Client: The target is a C-type lectin domain-containing protein from Testudines.

Target sequence: ETGPAPAEIRAPLCRGSGCKLCPRHWVPHRDKCYWLSEENQYWSRGRDDCSRRRSHLLVIQDREELEFTQKITGNQIPVWIGLNITSPGRKWTWVDGSPLNQTLFKVSGPAEENSCAAVKKNQIKSEICNTDYKWICQKEAVLI

Starting minibinder: MSEEEEKEKHAELIIEVLLEYLGFAEYSEKYDPELGRAVREALEEFVRKNIDNAEKLREVIIEIFEIYKEAKSQEELARRLIEFLRSQ

This is the structural model for those sequences.
């Protein structure tokens, strides 16, 4: 049927200030690229998949980014993000090692050792990590 | 990290994102090893030769995307990309 997939608007971002490149099927926003998985898997499997794609599970830095990533999902399904409980201390920690900023975000539900974070309808919720959800990978756009 | 190491890392990032976009990364669904290797080699040579010339890189990348939009098959895409890149 086809050769390369249809071109997407996100590829040609080369203007006077430079180029921001994301892989095909990744959605650009600010200086980052976001990809929603097609499969449902455990949190750890989504984490490993993002690593294979030279990326990581979504780390959300502010409310605007949360709202943007919910547009990717259509705001209808829960998706894994790069936040889980780390031991010792049972603290919500992003996959980049930074702690959750609790003045910006509240995670509803228990903070237990097998707790991972998912987002649905702009809310971050604690879920059992061995639940099958889609996930979002995130990485920096390549700047030229 | 030395300046040389930073340039090499930047070149690798550019090469990989373009291969991923164009469908020539090894994990790509329709990956063909012969076409993928040939496109990678041409792209690596161009990018590394021009890593210090951002204007040239941007100009060529724009044309790469035009070729991508026009090609009707992965084989045509590879052939046109290789021919174009080697002329740069």
């Amino acid at each position: 049927e086809t050769g390369p997939a249809p071109a997407e608007i996100r590829a040609p971002l080369c203007r006077g200030s430079g180029c921001k490149l994301c892989p095909r099927h990744w959605v650009p926003h600010r200086d980052k690229c976001y990809w929603l998985s097609e499969e449902n898997q455990y949190w750890s499997r989504g984490r490993d998949d993002c690593s294979r794609r030279r990326s990581h599970l979504l780390v959300i830095q502010d409310r605007e980014e949360l709202e943007f990533t919910q547009k990717i999902t259509g705001n209808q399904i829960p998706v894994w993000i790069g936040l889980n409980i780390t031991s010792p201390g049972r603290k919500w920690t992003w996959v980049d090692g930074s702690p959750l900023n609790q003045t910006l975000f509240k995670v509803s539900g228990p903070a237990e050792e097998n707790s991972c974070a998912a987002v649905k309808k702009n809310q971050i919720k604690s879920e059992i990590c061995n639940t099958d959800y889609k996930w979002i990978c995130q990485k920096e756009a390549v700047l030229i | 990290m030395s300046e040389e190491e930073e340039k090499e890392k930047h070149a690798e990032l550019i090469i990989e994102v373009l291969l991923e976009y164009l469908g020539f990364a090894e994990y790509s669904e329709k990956y063909d090893p012969e076409l993928g290797r040939a496109v990678r080699e041409a792209l690596e040579e161009f990018v590394r030769k021009n890593i210090d010339n951002a204007e040239k890189l941007r100009e060529v990348i724009i044309e790469i995307f035009e070729i991508y939009k026009e090609a009707k098959s992965q084989e045509e895409l590879a052939r046109r990309l290789i021919e174009f890149l080697r002329s740069q």

Consultant: All structures and binding outcomes here are a model's predictions, not laboratory measurements.

Client: What does L13D do in the binder's first helix?

Consultant: It ranks higher than the start and becomes the reference. Leu13 rests against the target's Val142, and Asp13 does too, so the contacts alone don't explain the gain. A negative charge may suit the nearby target Arg54.

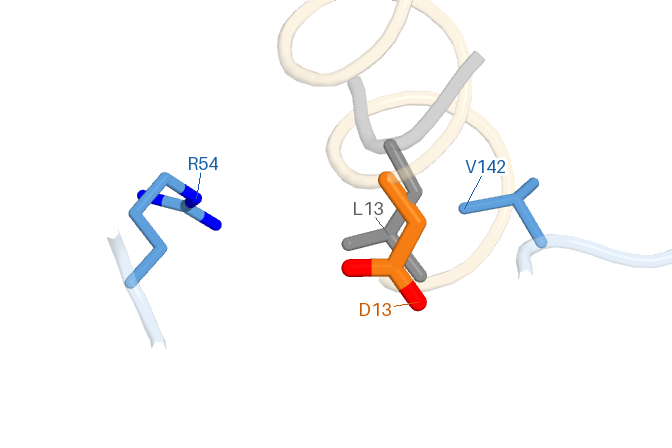
L13D beside target Arg54 and Val142, with the old side chain gray, the new one orange and target residues blue. Dashes in these pictures mark polar contacts in a single prediction; a bond that most other predictions lack is treated as absent in the text.

Client: And reversing a charge in helix 3 with K69E?

Consultant: The ranking is about the same, so the reference stays. Neither Lys69 nor Glu69 holds a steady contact with the target, which probably makes the charge unimportant.

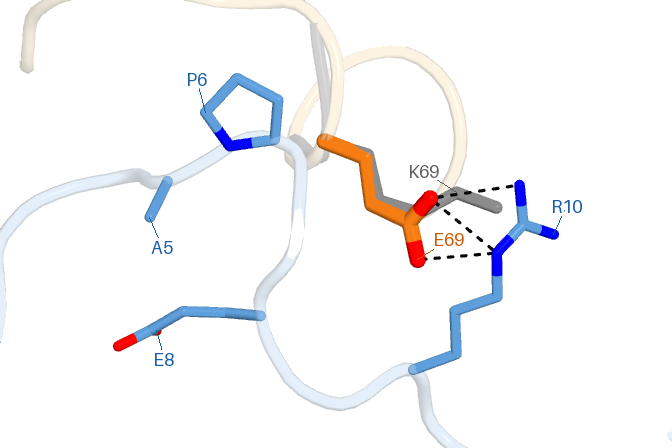
K69E near target Ala5, Pro6, Glu8 and Arg10, with the old binder laid onto the new pose.

Client: What about Y21A, in helix 1?

Consultant: Predicted binding is weaker. Tyr21 lies against the target's loop residues Pro23 and Arg24, whereas alanine reaches only Pro23. The binder shifts: its Leu18 meets target Leu21 and its Glu20 makes a backbone hydrogen bond with Arg24, but its Tyr27 leaves target Arg53. The new contacts apparently cannot replace the ring.

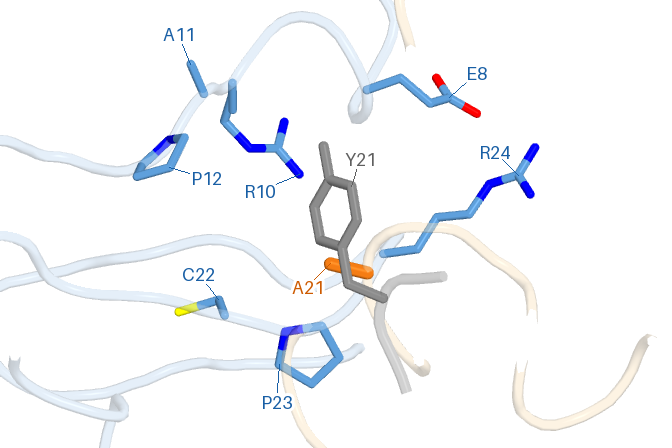
Y21A with target residues including Cys22, Pro23 and Arg24.

Client: How do R58V and I61D fare together in helix 3?

Consultant: That variant ranks far worse. Arg58 contacts the target's Gly18, Cys19 and Ile144, and hydrogen-bonds to the Ile144 backbone; Ile61 grazes target Leu21 and Ile144. In a shifted pose, Val58 instead touches target Cys14, and Asp61 forms a salt bridge with target Arg10. This pair alone cannot tell us what each change costs.

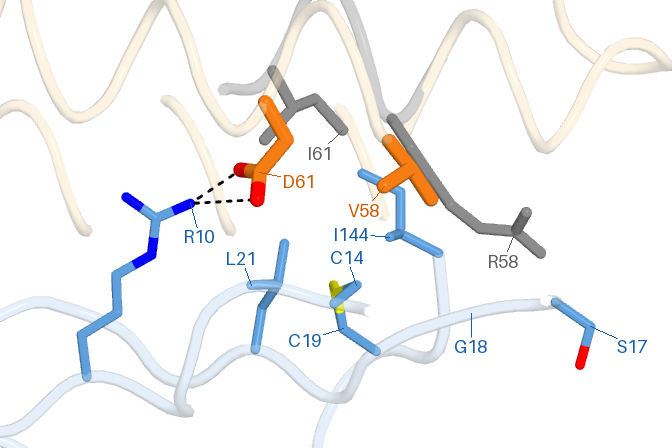
R58V and I61D with target Arg10, Cys14, Gly18, Cys19, Leu21 and Ile144.

Client: What happens with F65L, further along that helix?

Consultant: The modelled interface improves, and F65L joins L13D in the reference. Phe65 sits against the target's Pro12, while the smaller leucine meets target Arg10. That exchange offers no clear reason for the gain.

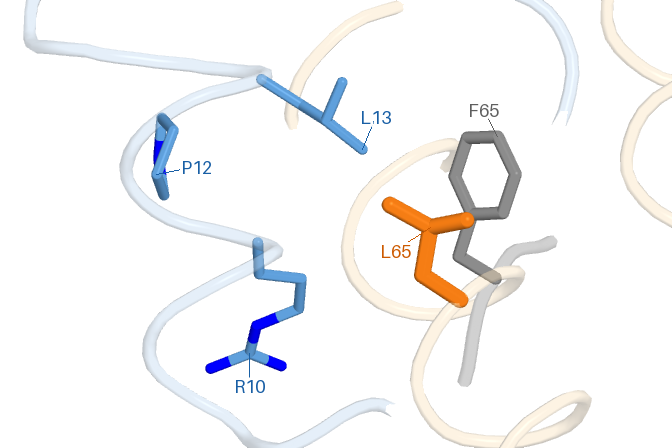
F65L with target Arg10, Pro12 and Leu13.

Client: And R58N?

Consultant: It ranks far lower. In this reference, Arg58 stretches across the target's Ser17, Gly18, Cys19 and Ile144. Asparagine only brushes the latter three and loses the hydrogen bond to the Ile144 backbone, although binder Ile61 gains contact with Ile144. Asparagine is polar, but probably too short.

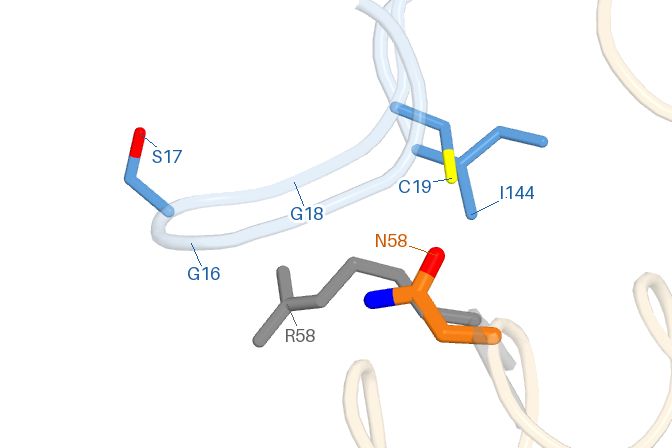
R58N with target Ser17, Gly18, Cys19 and Ile144.

Client: What does lengthening the acid with D13E do?

Consultant: The modelled interface deteriorates, so Asp13 stays. Both acids touch the target's Val142, but Asp13 in this reference also forms a salt bridge with target Arg54, which Glu13 lacks. The extra methylene may put the charge in a less useful place.

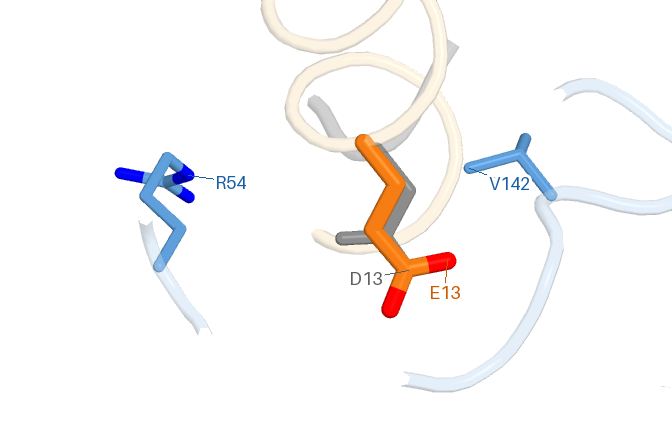
D13E with target Arg54 and Val142.

Client: How about R58V by itself?

Consultant: Predicted binding is much weaker. The model cannot place this binder reliably, so there are no new contacts to interpret. Valine has neither arginine's reach nor a side-chain donor for the target's Ile144 backbone, which plausibly explains the loss. This change could account for the earlier pair's drop without I61D.

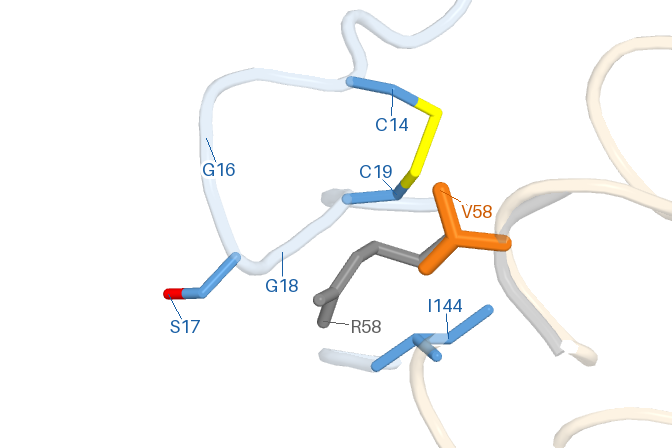
R58V with target Cys14, Ser17, Gly18, Cys19 and Ile144.

Client: What comes of E66K, in helix 3?

Consultant: It ranks about level, and the reference is unchanged. Glu66 forms a salt bridge with the target's Arg10, while Lys66 has no lasting partner. That bridge seems to contribute little, as is common for exposed charge pairs.

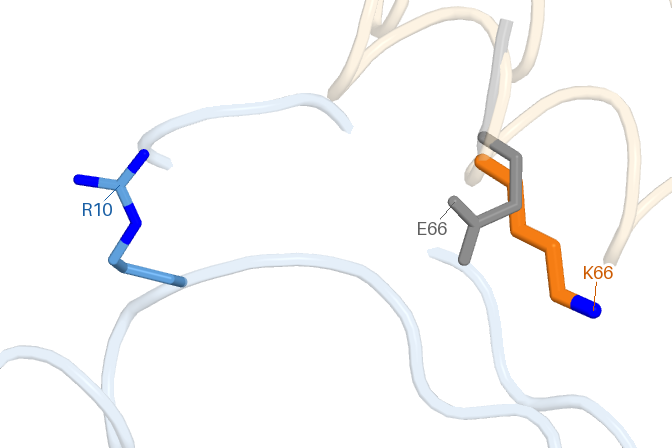
E66K with target Arg10.

Client: And Y21D, back in helix 1?

Consultant: This one ranks much worse. Asp21 makes backbone-mediated hydrogen bonds with the target's Arg24, but the tyrosine's packing against Pro23 and Arg24 disappears. Elsewhere, binder Leu65 gains target Ala11 and binder Arg58 loses target Gly18. Hydrogen bonds appear to be a poor substitute for the ring's broad surface.

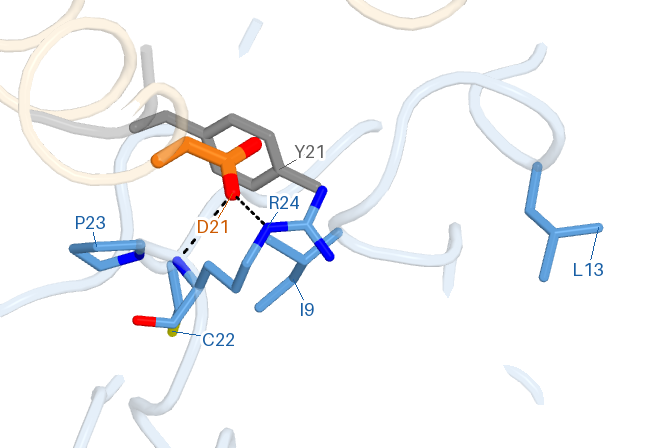
Y21D with target Cys22, Pro23 and Arg24.

Client: What does F84L do in helix 4?

Consultant: Predicted binding is essentially unchanged, and the change is not kept. Neither side chain steadily engages the target, so this hydrophobic swap presumably leaves the interface alone.

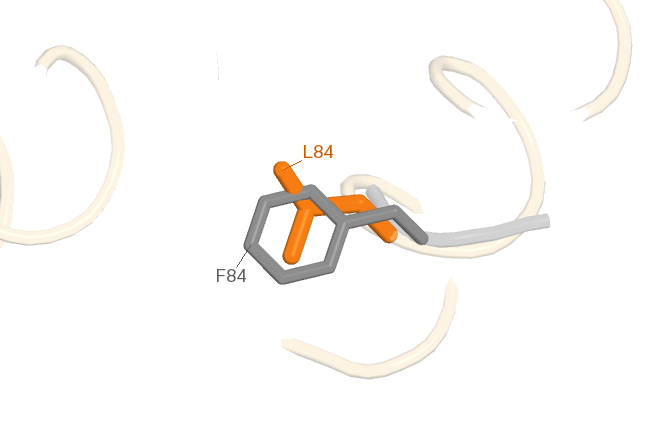
F84L, with no target residue close enough to draw.

Client: What if Y68F and K69E are combined in helix 3?

Consultant: The variant ranks better, and both changes enter the reference. Phe68 keeps the tyrosine's contact with target Arg24 but gives up its hydrogen bond. Lys69 grazes target Ala5, Glu69 has no steady partner, and binder Ile61 gains target Cys14. Since K69E alone made little difference earlier, Y68F is the likelier contributor, though it is not tested separately.

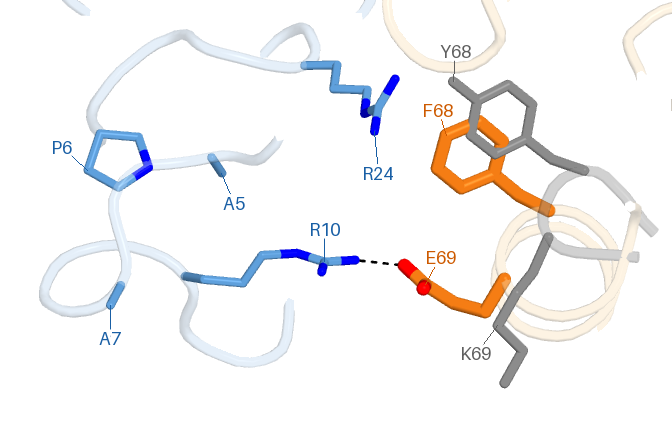
Y68F and K69E with target residues including Ala5, Arg10 and Arg24.

Client: How does E20H, in helix 1, compare?

Consultant: The modelled interface deteriorates sharply. Glu20 lies against the target's Pro23 and forms a salt bridge with its strand residue Lys139. His20 keeps neither contact, and the binder adopts a different pose. Histidine cannot supply the negative charge, which suggests that this pairing helps position the binder.

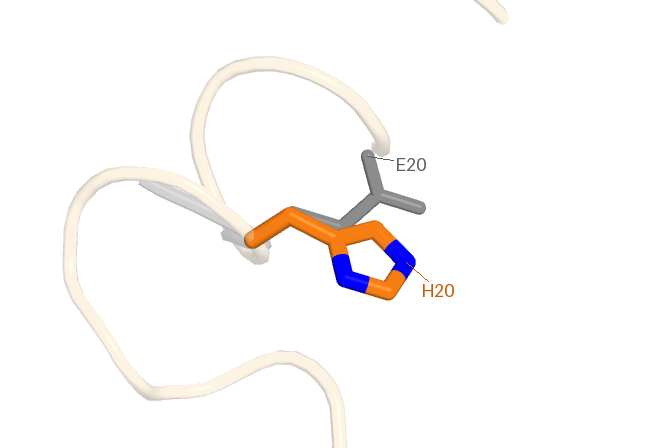
E20H, with the old binder laid onto the new pose and no target residue close enough to draw.

Client: What about going back to phenylalanine with L65F?

Consultant: The ranking hardly moves, so Leu65 remains. Leucine has no steady target contact in this reference. Phe65 reaches target Cys14 and Leu21, while binder Ile61 loses Leu21, so the effects may cancel. Leucine's earlier advantage seems to depend on context.

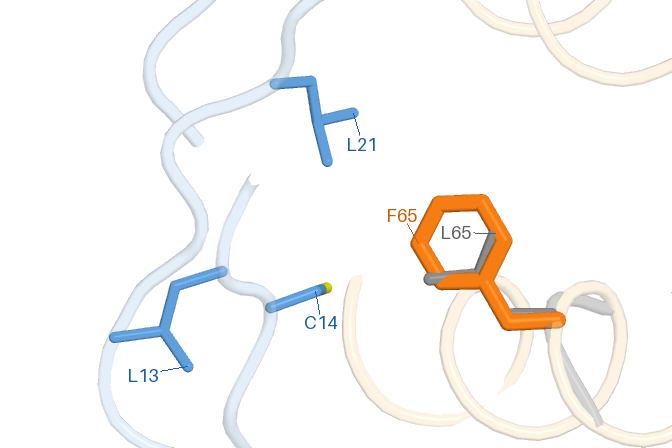
L65F with target Leu13, Cys14 and Leu21.

Client: And Y21Q together with L65M?

Consultant: Predicted binding is far weaker. Gln21 still touches the target's Pro23 and hydrogen-bonds to its Cys22 backbone, but loses Arg24. Met65 picks up target Pro12, while binder Ile61 loses target Cys14 and Leu21. The drop fits the other Tyr21 replacements, but L65M may share responsibility.

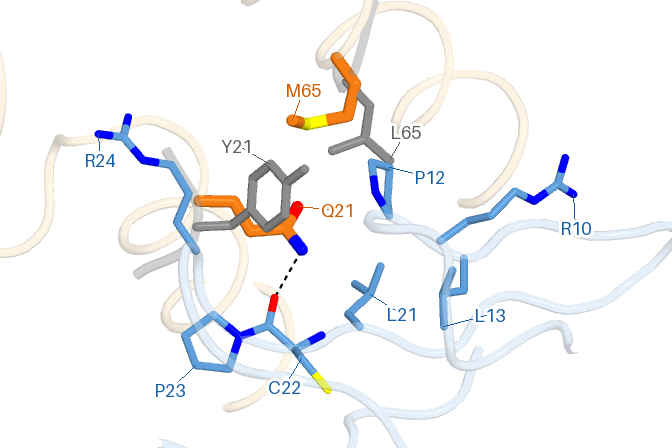
Y21Q and L65M with target Pro12, Leu21, Cys22, Pro23 and Arg24.

Client: How does Y21V fare with the loop change S28R?

Consultant: It ranks much lower. The predicted placement is too uncertain to assign contacts to Val21 or Arg28. In the reference, Ser28 has no steady target partner, whereas Tyr21 covers target Pro23 and Arg24. Losing the ring is the likelier cause, although an effect of S28R cannot be excluded.

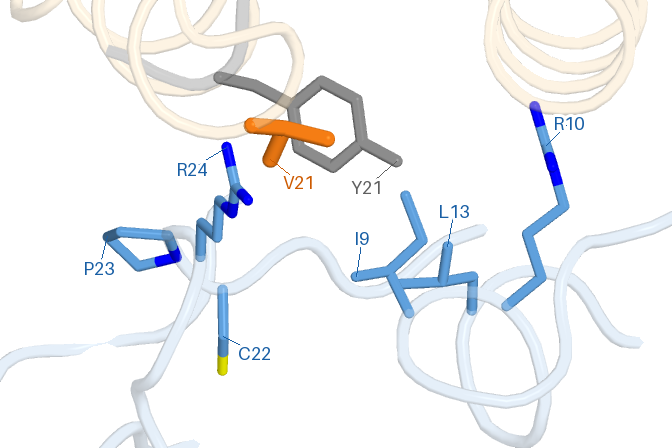
Y21V with target residues including Cys22, Pro23 and Arg24.

Client: Which design ranks best overall?

Consultant: The one carrying L13D, F65L, Y68F and K69E. It ranks far higher than the start, and its interface is confidently predicted.

Its sequence: MSEEEEKEKHAEDIIEVLLEYLGFAEYSEKYDPELGRAVREALEEFVRKNIDNAEKLREVIIEILEIFEEAKSQEELARRLIEFLRSQ

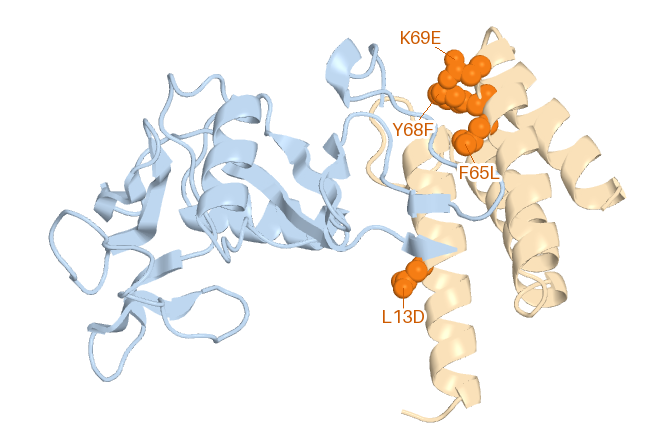
The final complex, with the target pale blue, the binder pale orange and the side chains changed by L13D, F65L, Y68F and K69E as orange spheres.

Client: What does this target want from a binder?

Consultant: The predictions most clearly favor three binder residues: aromatic Tyr21 against target Pro23 and Arg24, acidic Glu20 opposite target Lys139, and long Arg58 reaching from the target's Ser17 to Cys19 loop across to Ile144. They also prefer a short acid at binder position 13, near target Arg54, and probably phenylalanine at 68, against Arg24.

Hydrophobic contacts fill out the modelled interface. Binder Val17 meets target Leu21, Cys22, Pro23 and Val142; binder Ile14 and Leu57 meet Ile144; and binder Ile61 and Ile62 meet Cys14. No variant isolates these positions, so their preferences are less certain. Binder positions 66, 69 and 84 tolerate the changes tried, while 65 accepts leucine or phenylalanine in the best design.

The predictions argue against shortening Arg58, replacing Tyr21 with a smaller nonaromatic residue, removing the charge of Glu20 or lengthening Asp13. A new hydrogen bond or salt bridge is worth weighing against the packing it displaces.